# A nanobody against DEG43_13155: a glycine loop and an acidic helix

Start with a glycine. It sits in a loop of our target, the nucleoid-associated protein DEG43_13155 from Actinomycetota, and with no side chain it leaves its backbone open to a partner. Nearby runs a helix that mixes acidic and hydrophobic residues.

The target, possibly one domain of the protein: MNLGSILGAAQDMQAKVVESQQRLAAATVQGQSGGGAVQIDVNGGFQFQRVKIDPSVIDANDPEMLEDLILAALHDCSAQVEAAQSRENPVGGLDLGGLGGLGGLFGG

The starting nanobody: QVQLVESGGGSVQAGGSLRLSCAASGNISNFGVVGWFRQAPGKEREGVAALLVKLRAPYYADSVKGRFTVSLDNAKNTVYLQMNSLKPEDTALYYCAAAAKYRLRRLFSPEYYQYWGQGTQVTVSA

A model of the two together, with the target as the first chain:
């Protein structure tokens, strides 16, 4: 029955979410393929920042080679971002299980 | 026409090591990929390792990761497969294969390879 206490807890949760999102946005990871022939920089919020391609894999007569390398590097990006996100919240049941109604704050 | 010749097979106790060699008669730099395959009696040929030649980028089947290493010596026109911590399950006829182009999703698909050696036997005793 204490509305001020409930509102304060929700505001604290929102602040923690924003802080976590800011730390993820500042964290850069790299996916790669072909032993580094394709490198893609991405942050913990899935914002892609840079692509570097070794010229030796650019062949107009074989575009599928580069397409495969790019897709593999993107898959590696996904793995790296997921690992970074897990480090921010390594215990999945800690707080959000009791506040499941606030999950919409990550939406949009 | 390119010829591939494997060597280095033999018998070894479990936990032992062998190094296989794949010597090419043509210029190995003309290939996009060199792969190692193996076939045990009664089983289908399976991919073990592959090397993207120009990039020197190795790929391994899960069953051999951490135990096998593929490498290239351009001067000798030869690809090697270093096999450590061998298990009885590694017993097979080992083949070297090469293709002009590669696809990462097809590195372990035998039908994608154009040139094949005759194979070298590896036997691992318990």
């Amino acid at each position: 029955m204490n509305l001020g206490s409930i509102l304060g807890a929700a505001q604290d949760m929102q602040a923690k979410v924003v802080e976590s999102q800011q730390r993820l946005a500042a964290a850069t990871v790299q996916g790669q393929s072909g032993g580094g022939a394709v490198q893609i920089d991405v942050n913990g919020g899935f914002q892609f920042q840079r692509v570097k391609i070794d010229p030796s894999v650019i062949d107009a007569n074989d575009p599928e080679m580069l397409e495969d390398l790019i897709l593999a590097a993107l898959h590696d990006c996904s793995a790296q971002v997921e690992a970074a996100q897990s480090r921010e919240n390594p215990v999945g049941g800690l707080d959000l299980g009791g506040l499941g109604g606030l999950g919409g704050l990550f939406g949009g | 026409q390119v010829q591939l010749v494997e060597s280095g097979g033999g018998s070894v106790q479990a936990g032992g090591s062998l190094r296989l060699s794949c010597a090419a008669s043509g210029n190995i730099s003309n290939f996009g990929v060199v792969g190692w395959f193996r076939q045990a009696p009664g089983k289908e040929r399976e991919g073990v390792a592959a090397l993207l030649v120009k990039l020197r980028a190795p790929y391994y089947a899960d069953s051999v990761k951490g135990r096998f290493t593929v490498s290239l010596d351009n001067a000798k026109n030869t690809v090697y497969l270093q096999m450590n911590s061998l298990k009885p399950e590694d017993t097979a006829l080992y083949y070297c294969a090469a293709a002009a182009k590669y696809r990462l999703r097809r590195l372990f698909s035998p039908e994608y390879y154009q040139y094949w050696g005759q194979g070298t036997q590896v036997t691992v005793s318990a």

Every structure and effect here is a computational prediction, unconfirmed by experiment. Numbering is sequential along each chain, rather than by an antibody scheme.

Our glycine is the target's G34, and the binder's CDR2 lies against it. CDR3 follows the target helix containing E64, M65, D68 and L69. Replacements are always in the binder, and each candidate is built on and compared with the running best.

## Across the loop and the helix

We begin with L55I+L104I. In CDR2, L55 rests against the target's G34, A37 and V57. In CDR3, L104 lies on the target's D68 and L69, and its backbone hydrogen-bonds to D68. The pair is predicted to destabilize the complex severely, and the starting design stays. No reliable binding arrangement emerges. Isoleucine is as greasy as leucine but branches nearer the backbone, so shape may matter at either position.

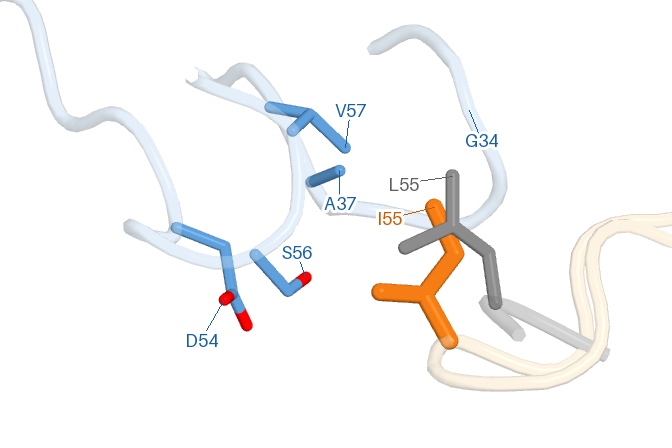
L55I beside target G34, A37 and V57, with the old side chain gray, the new one orange and target residues blue. Dashes in these pictures mark polar contacts in a single prediction; the text goes by what most predictions agree on, which may be fewer bonds.

Next is L55V+R103N, which alters the same leucine along with a CDR3 arginine that forms salt bridges to the target's D62 and E64. The result is a large predicted loss, and the binder cannot be placed with confidence. Valine has less reach and asparagine has no charge; either could be responsible.

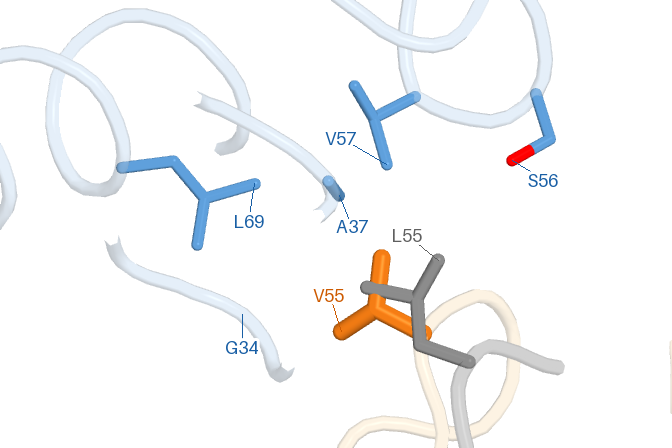
L55V with target G34, A37, V57 and L69.

## CDR3 along the helix

Consider Y102L+Y112F, both in CDR3. Y102 leans on the target's M65, while Y112 makes no lasting contact. This candidate is predicted to improve binding and becomes the running best. L102 keeps the M65 contact, F112 stays clear of the target, and the binder's K101 eases away from target D62. Leucine may fit the flexible, nonpolar methionine better than a bulky ring does, though we cannot separate the two replacements.

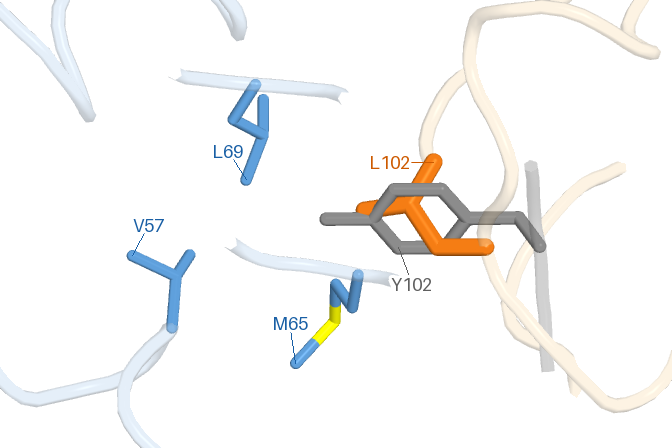
Y102L near target V57, M65 and L69.

Now take R105L on its own. The arginine forms a salt bridge with the target's D68 and lies against both D68 and L71. Exchanging it is expected to enhance affinity, so L105 is carried forward. The leucine still touches D68 and now hydrogen-bonds to it through the backbone. An exposed salt bridge can be worth little, because water competes for both charges, and a compact side chain may let the loop settle closer to the helix.

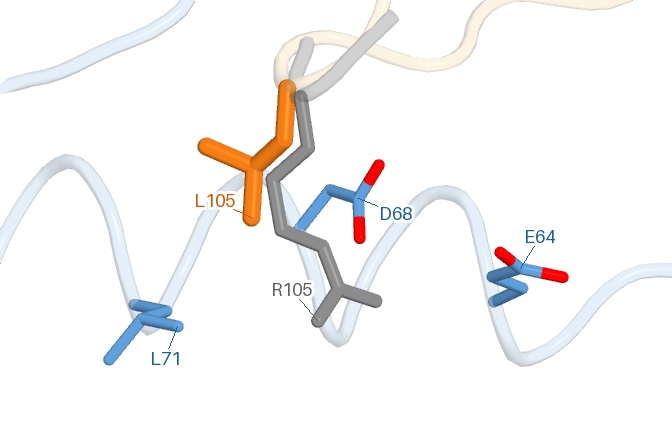
R105L alongside target E64, D68 and L71.

In R103H+L104I, we replace the arginine bridging to target D62 and E64, and the leucine that now covers target L69 and A72 while its backbone bonds to D68. This is predicted to impair binding sharply, and neither replacement is kept. H103 has no steady partner. I104 touches D68 and L69, but the backbone hydrogen bonds from positions 104 and 105 both disappear. The binder's K101 picks up a salt bridge to target E64, and L105 meets target L71 and A72, evidently without compensating. Histidine is shorter than arginine and mostly neutral, so lost charge pairing is a plausible cause, as is the disturbed backbone.

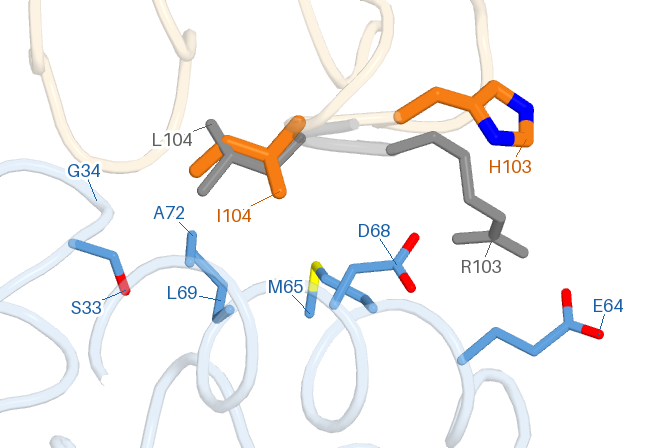
R103H+L104I with target E64, D68, L69 and A72.

L55I+R103S changes the leucine against target G34, A37 and V57 together with the arginine facing D62 and E64. We get a steep predicted loss and no trustworthy model of the complex. Serine cannot supply arginine's reach or charge, but isoleucine could also be at fault.

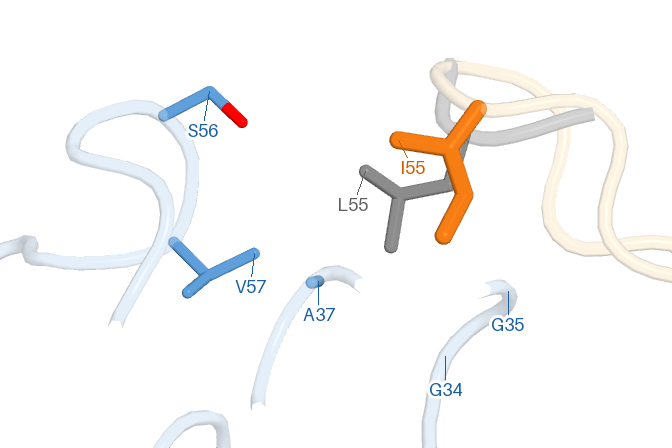
L55I overlaid on the earlier design's pose, with target G34, A37 and V57.

Then comes L104E+F108Y. L104 covers target L69 and A72 and bonds to D68 through its backbone; F108, further along CDR3, has no persistent target contact. The combination is predicted to stabilize the complex, and it is our new running best.

E104 keeps the backbone bond to D68, lies against target S33 and A72, and adds a hydrogen bond to the backbone of G34. Y108 remains off the target. Elsewhere, the binder's Y59 gains a bond to the backbone of target G35, L102 reaches L69 and R103 touches D68, while binder A57 loosens from G34. Why would an acid suit an acidic site? Probably because it reaches toward the glycine loop, where exposed backbone can donate a hydrogen bond. That is an inference, since F108Y comes with it.

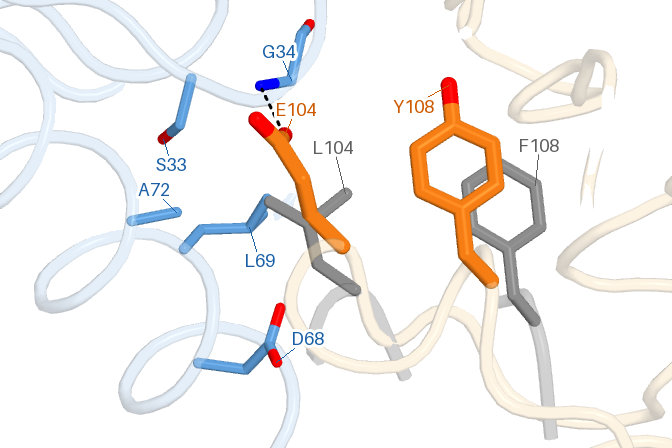
L104E+F108Y with target S33, G34, D68 and A72.

## The edges of the contact

L52I concerns a CDR2 leucine that sits against target G34. Here there is a predicted loss, and we keep leucine. The isoleucine only grazes G34. A glycine offers no side chain to meet its partner halfway, so the binder probably needs just the right shape to reach it.

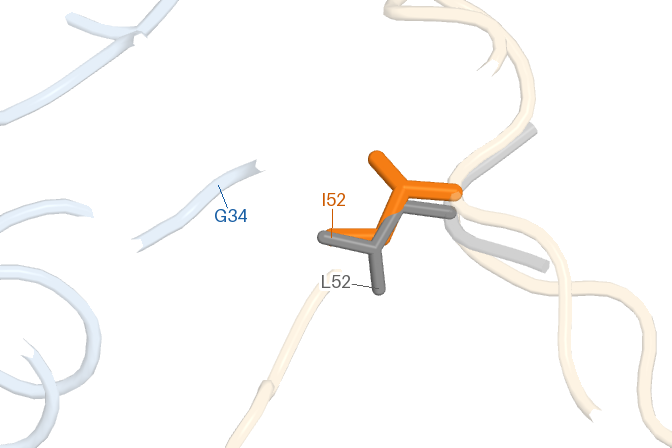
L52I next to target G34.

With A57P+R103N, the binder's A57 in CDR2 only brushes target G34 and G35, whereas R103 pairs with D62 and E64 and rests on D68. This candidate is expected to reduce affinity greatly, and its placement is uncertain. Proline restricts the backbone and could distort CDR2, while asparagine again removes the positive charge.

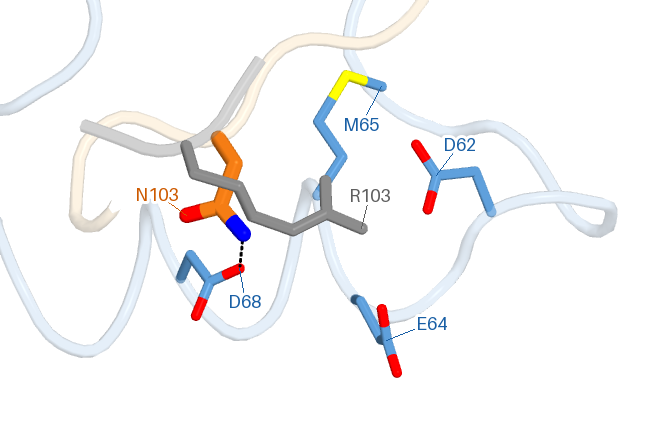
R103N with target D62, E64 and D68.

K101R changes a CDR3 lysine that makes only a glancing contact with target D62. It is predicted to destabilize the complex badly, leaving no dependable pose and the running best unchanged. The charge is preserved, and the contacts do not explain the result.

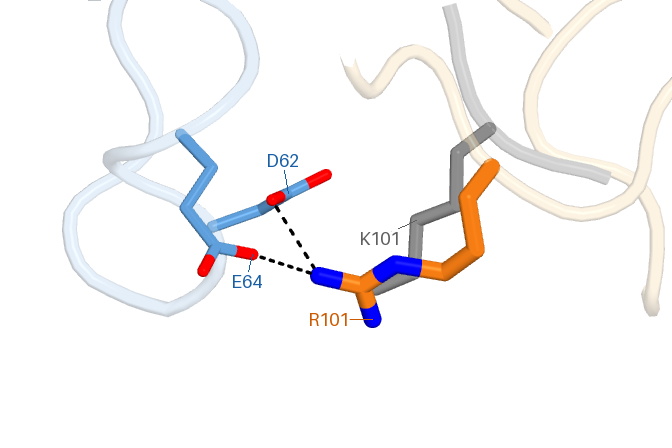
K101R near target D62 and E64.

## CDR2 and its neighbors at the glycine loop

L55Q is a lone replacement of the leucine lying among target G34, A37 and V57. The predicted loss is large, and the binder no longer finds a convincing position. This time we can assign the effect to position 55. Glutamine probably puts a polar amide against a nonpolar patch that offers it little in return for shedding water.

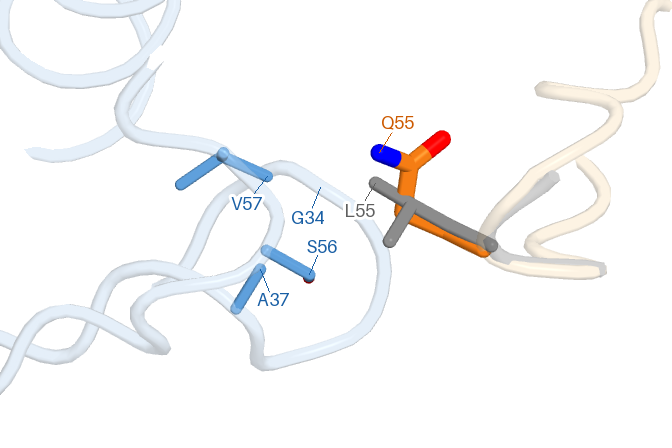
L55Q superimposed on the earlier design's pose, with target G34, A37 and V57.

L55D+L105R alters that leucine and returns position 105 to arginine. In the running best, L105 stretches along target D68, L71, A72 and H75, with its backbone bonded to D68. The pair is predicted to impair binding heavily, and no clear arrangement results. Aspartate would bring charge to a nonpolar patch, and arginine has already fared worse than leucine at 105, so both may contribute.

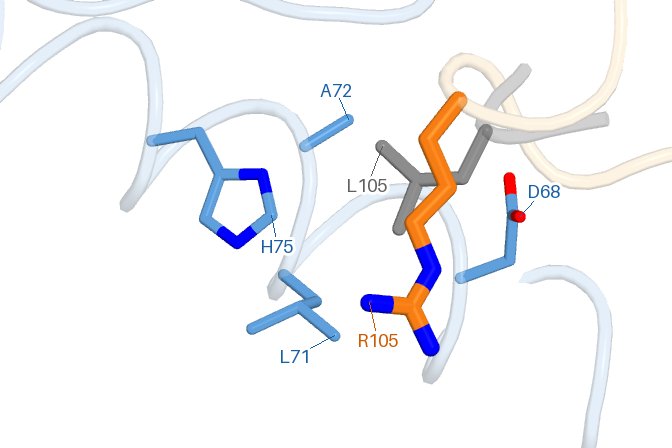
L105R overlaid on the earlier design's pose, with target D68, L71, A72 and H75.

In L52W+L55V, both original leucines touch target G34, and L55 also meets A37 and V57. Affinity is expected to fall a long way, with no credible pose to inspect. Tryptophan may crowd the loop and valine may fall short of it. Being hydrophobic does not appear to be enough.

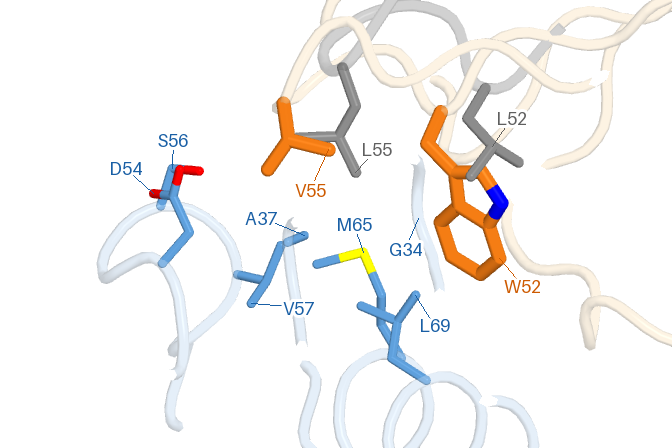
L52W+L55V with target G34, A37, V57 and M65.

L55S+K101R combines the leucine on target G34, A37 and V57 with the lysine skimming D62. It is predicted to destabilize the complex strongly, and the binder's position is unresolved. Serine would leave the nonpolar patch largely uncovered, but K101R alone gives a large predicted loss, so we learn little about serine itself.

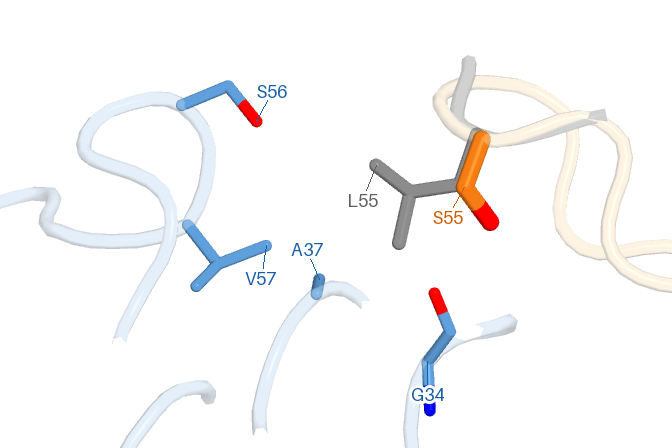
L55S laid onto the earlier design's pose, with target G34, A37 and V57.

K54R+Y59W turns to the hydrogen bonds of CDR2. The binder's K54 bonds to the backbone of target S56, and Y59 to the backbone of G34 and G35. We see a major predicted loss, without a reliable docking geometry. Tryptophan lacks tyrosine's hydroxyl, and arginine presents its donors differently from lysine. Either change could break a bond that depends on precise placement.

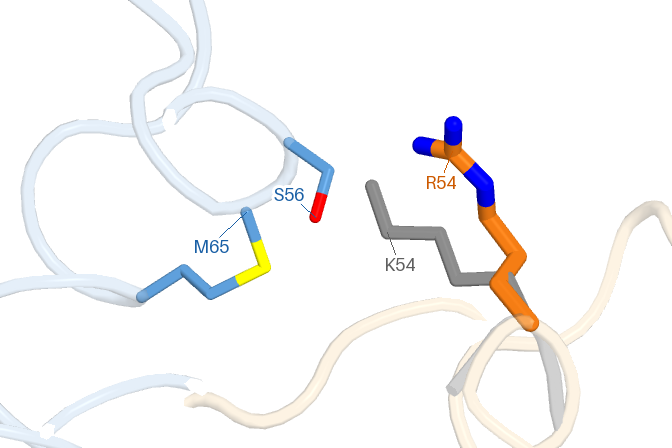
K54R set on the earlier design's pose, with target S56 and M65.

L55I+L102Y changes the leucine against target G34, A37 and V57, and restores tyrosine where L102 touches M65 and L69. The candidate is predicted to impair binding considerably and is set aside. I55 makes only faint contact with target G34, A37, D54 and S56, and Y102 holds L69 but loses M65. The binder's K101 gains a salt bridge to D62 and R103 meets M65, while L105 leaves H75. The likely picture is a looser fit on both loop and helix, with neither replacement singled out.

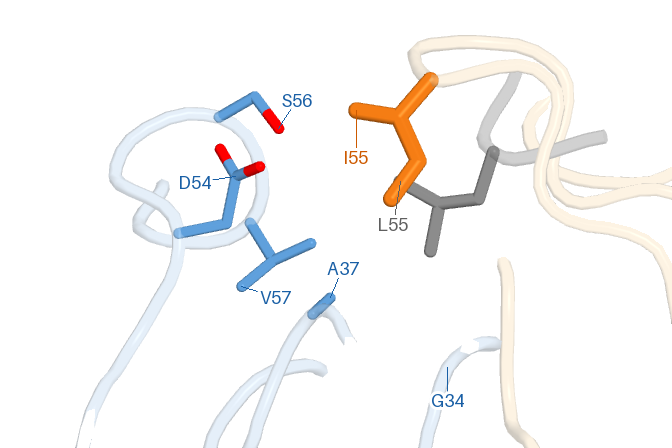
L55I with target G34, A37, D54, S56 and V57.

## The assembled interface

The best design overall carries Y102L+L104E+R105L+F108Y+Y112F, all in CDR3. It shows a large predicted gain over the start, and its interface is modelled with confidence.

Its sequence: QVQLVESGGGSVQAGGSLRLSCAASGNISNFGVVGWFRQAPGKEREGVAALLVKLRAPYYADSVKGRFTVSLDNAKNTVYLQMNSLKPEDTALYYCAAAAKLRELRLYSPEFYQYWGQGTQVTVSA

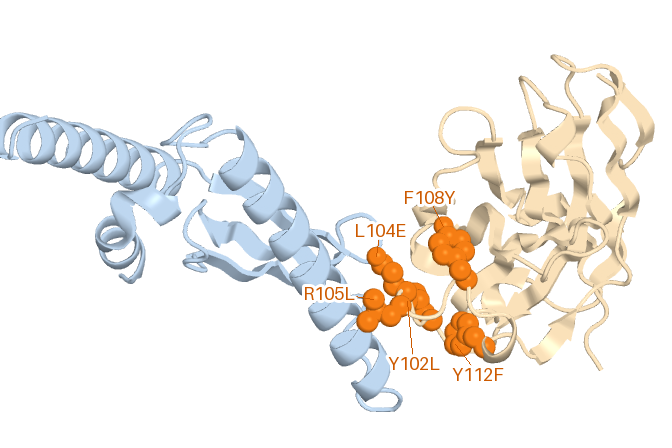
The whole final complex, with the target pale blue, the binder pale orange and side chains that differ from the start as orange spheres.

So what does this target want? Around its glycine loop, the predictions favor closely fitted leucines: binder L52 against G34, and L55 against G34, A37 and V57. They also favor hydrogen bonds to the target's backbone, from K54 to S56, Y59 to G34 and G35, and E104 to G34.

Along the helix, they favor leucine at binder position 102 for M65 and L69, and at 105 for L71, A72 and H75, with the backbone of 104 and 105 bonded to D68. Positive charge seems best placed at R103, facing D62 and E64, although that arginine is never replaced alone. Y108 and F112 have no demonstrated role at the interface.

The predictions argue against isoleucine at 52, glutamine at 55, and arginine at 101 or 105. Shorter, differently branched or charged residues at 55, and uncharged ones at 103, also fare poorly, though only in combinations. Even on this acidic surface, the favored binder relies on nonpolar fit and backbone hydrogen bonds, with its salt bridges concentrated in one place.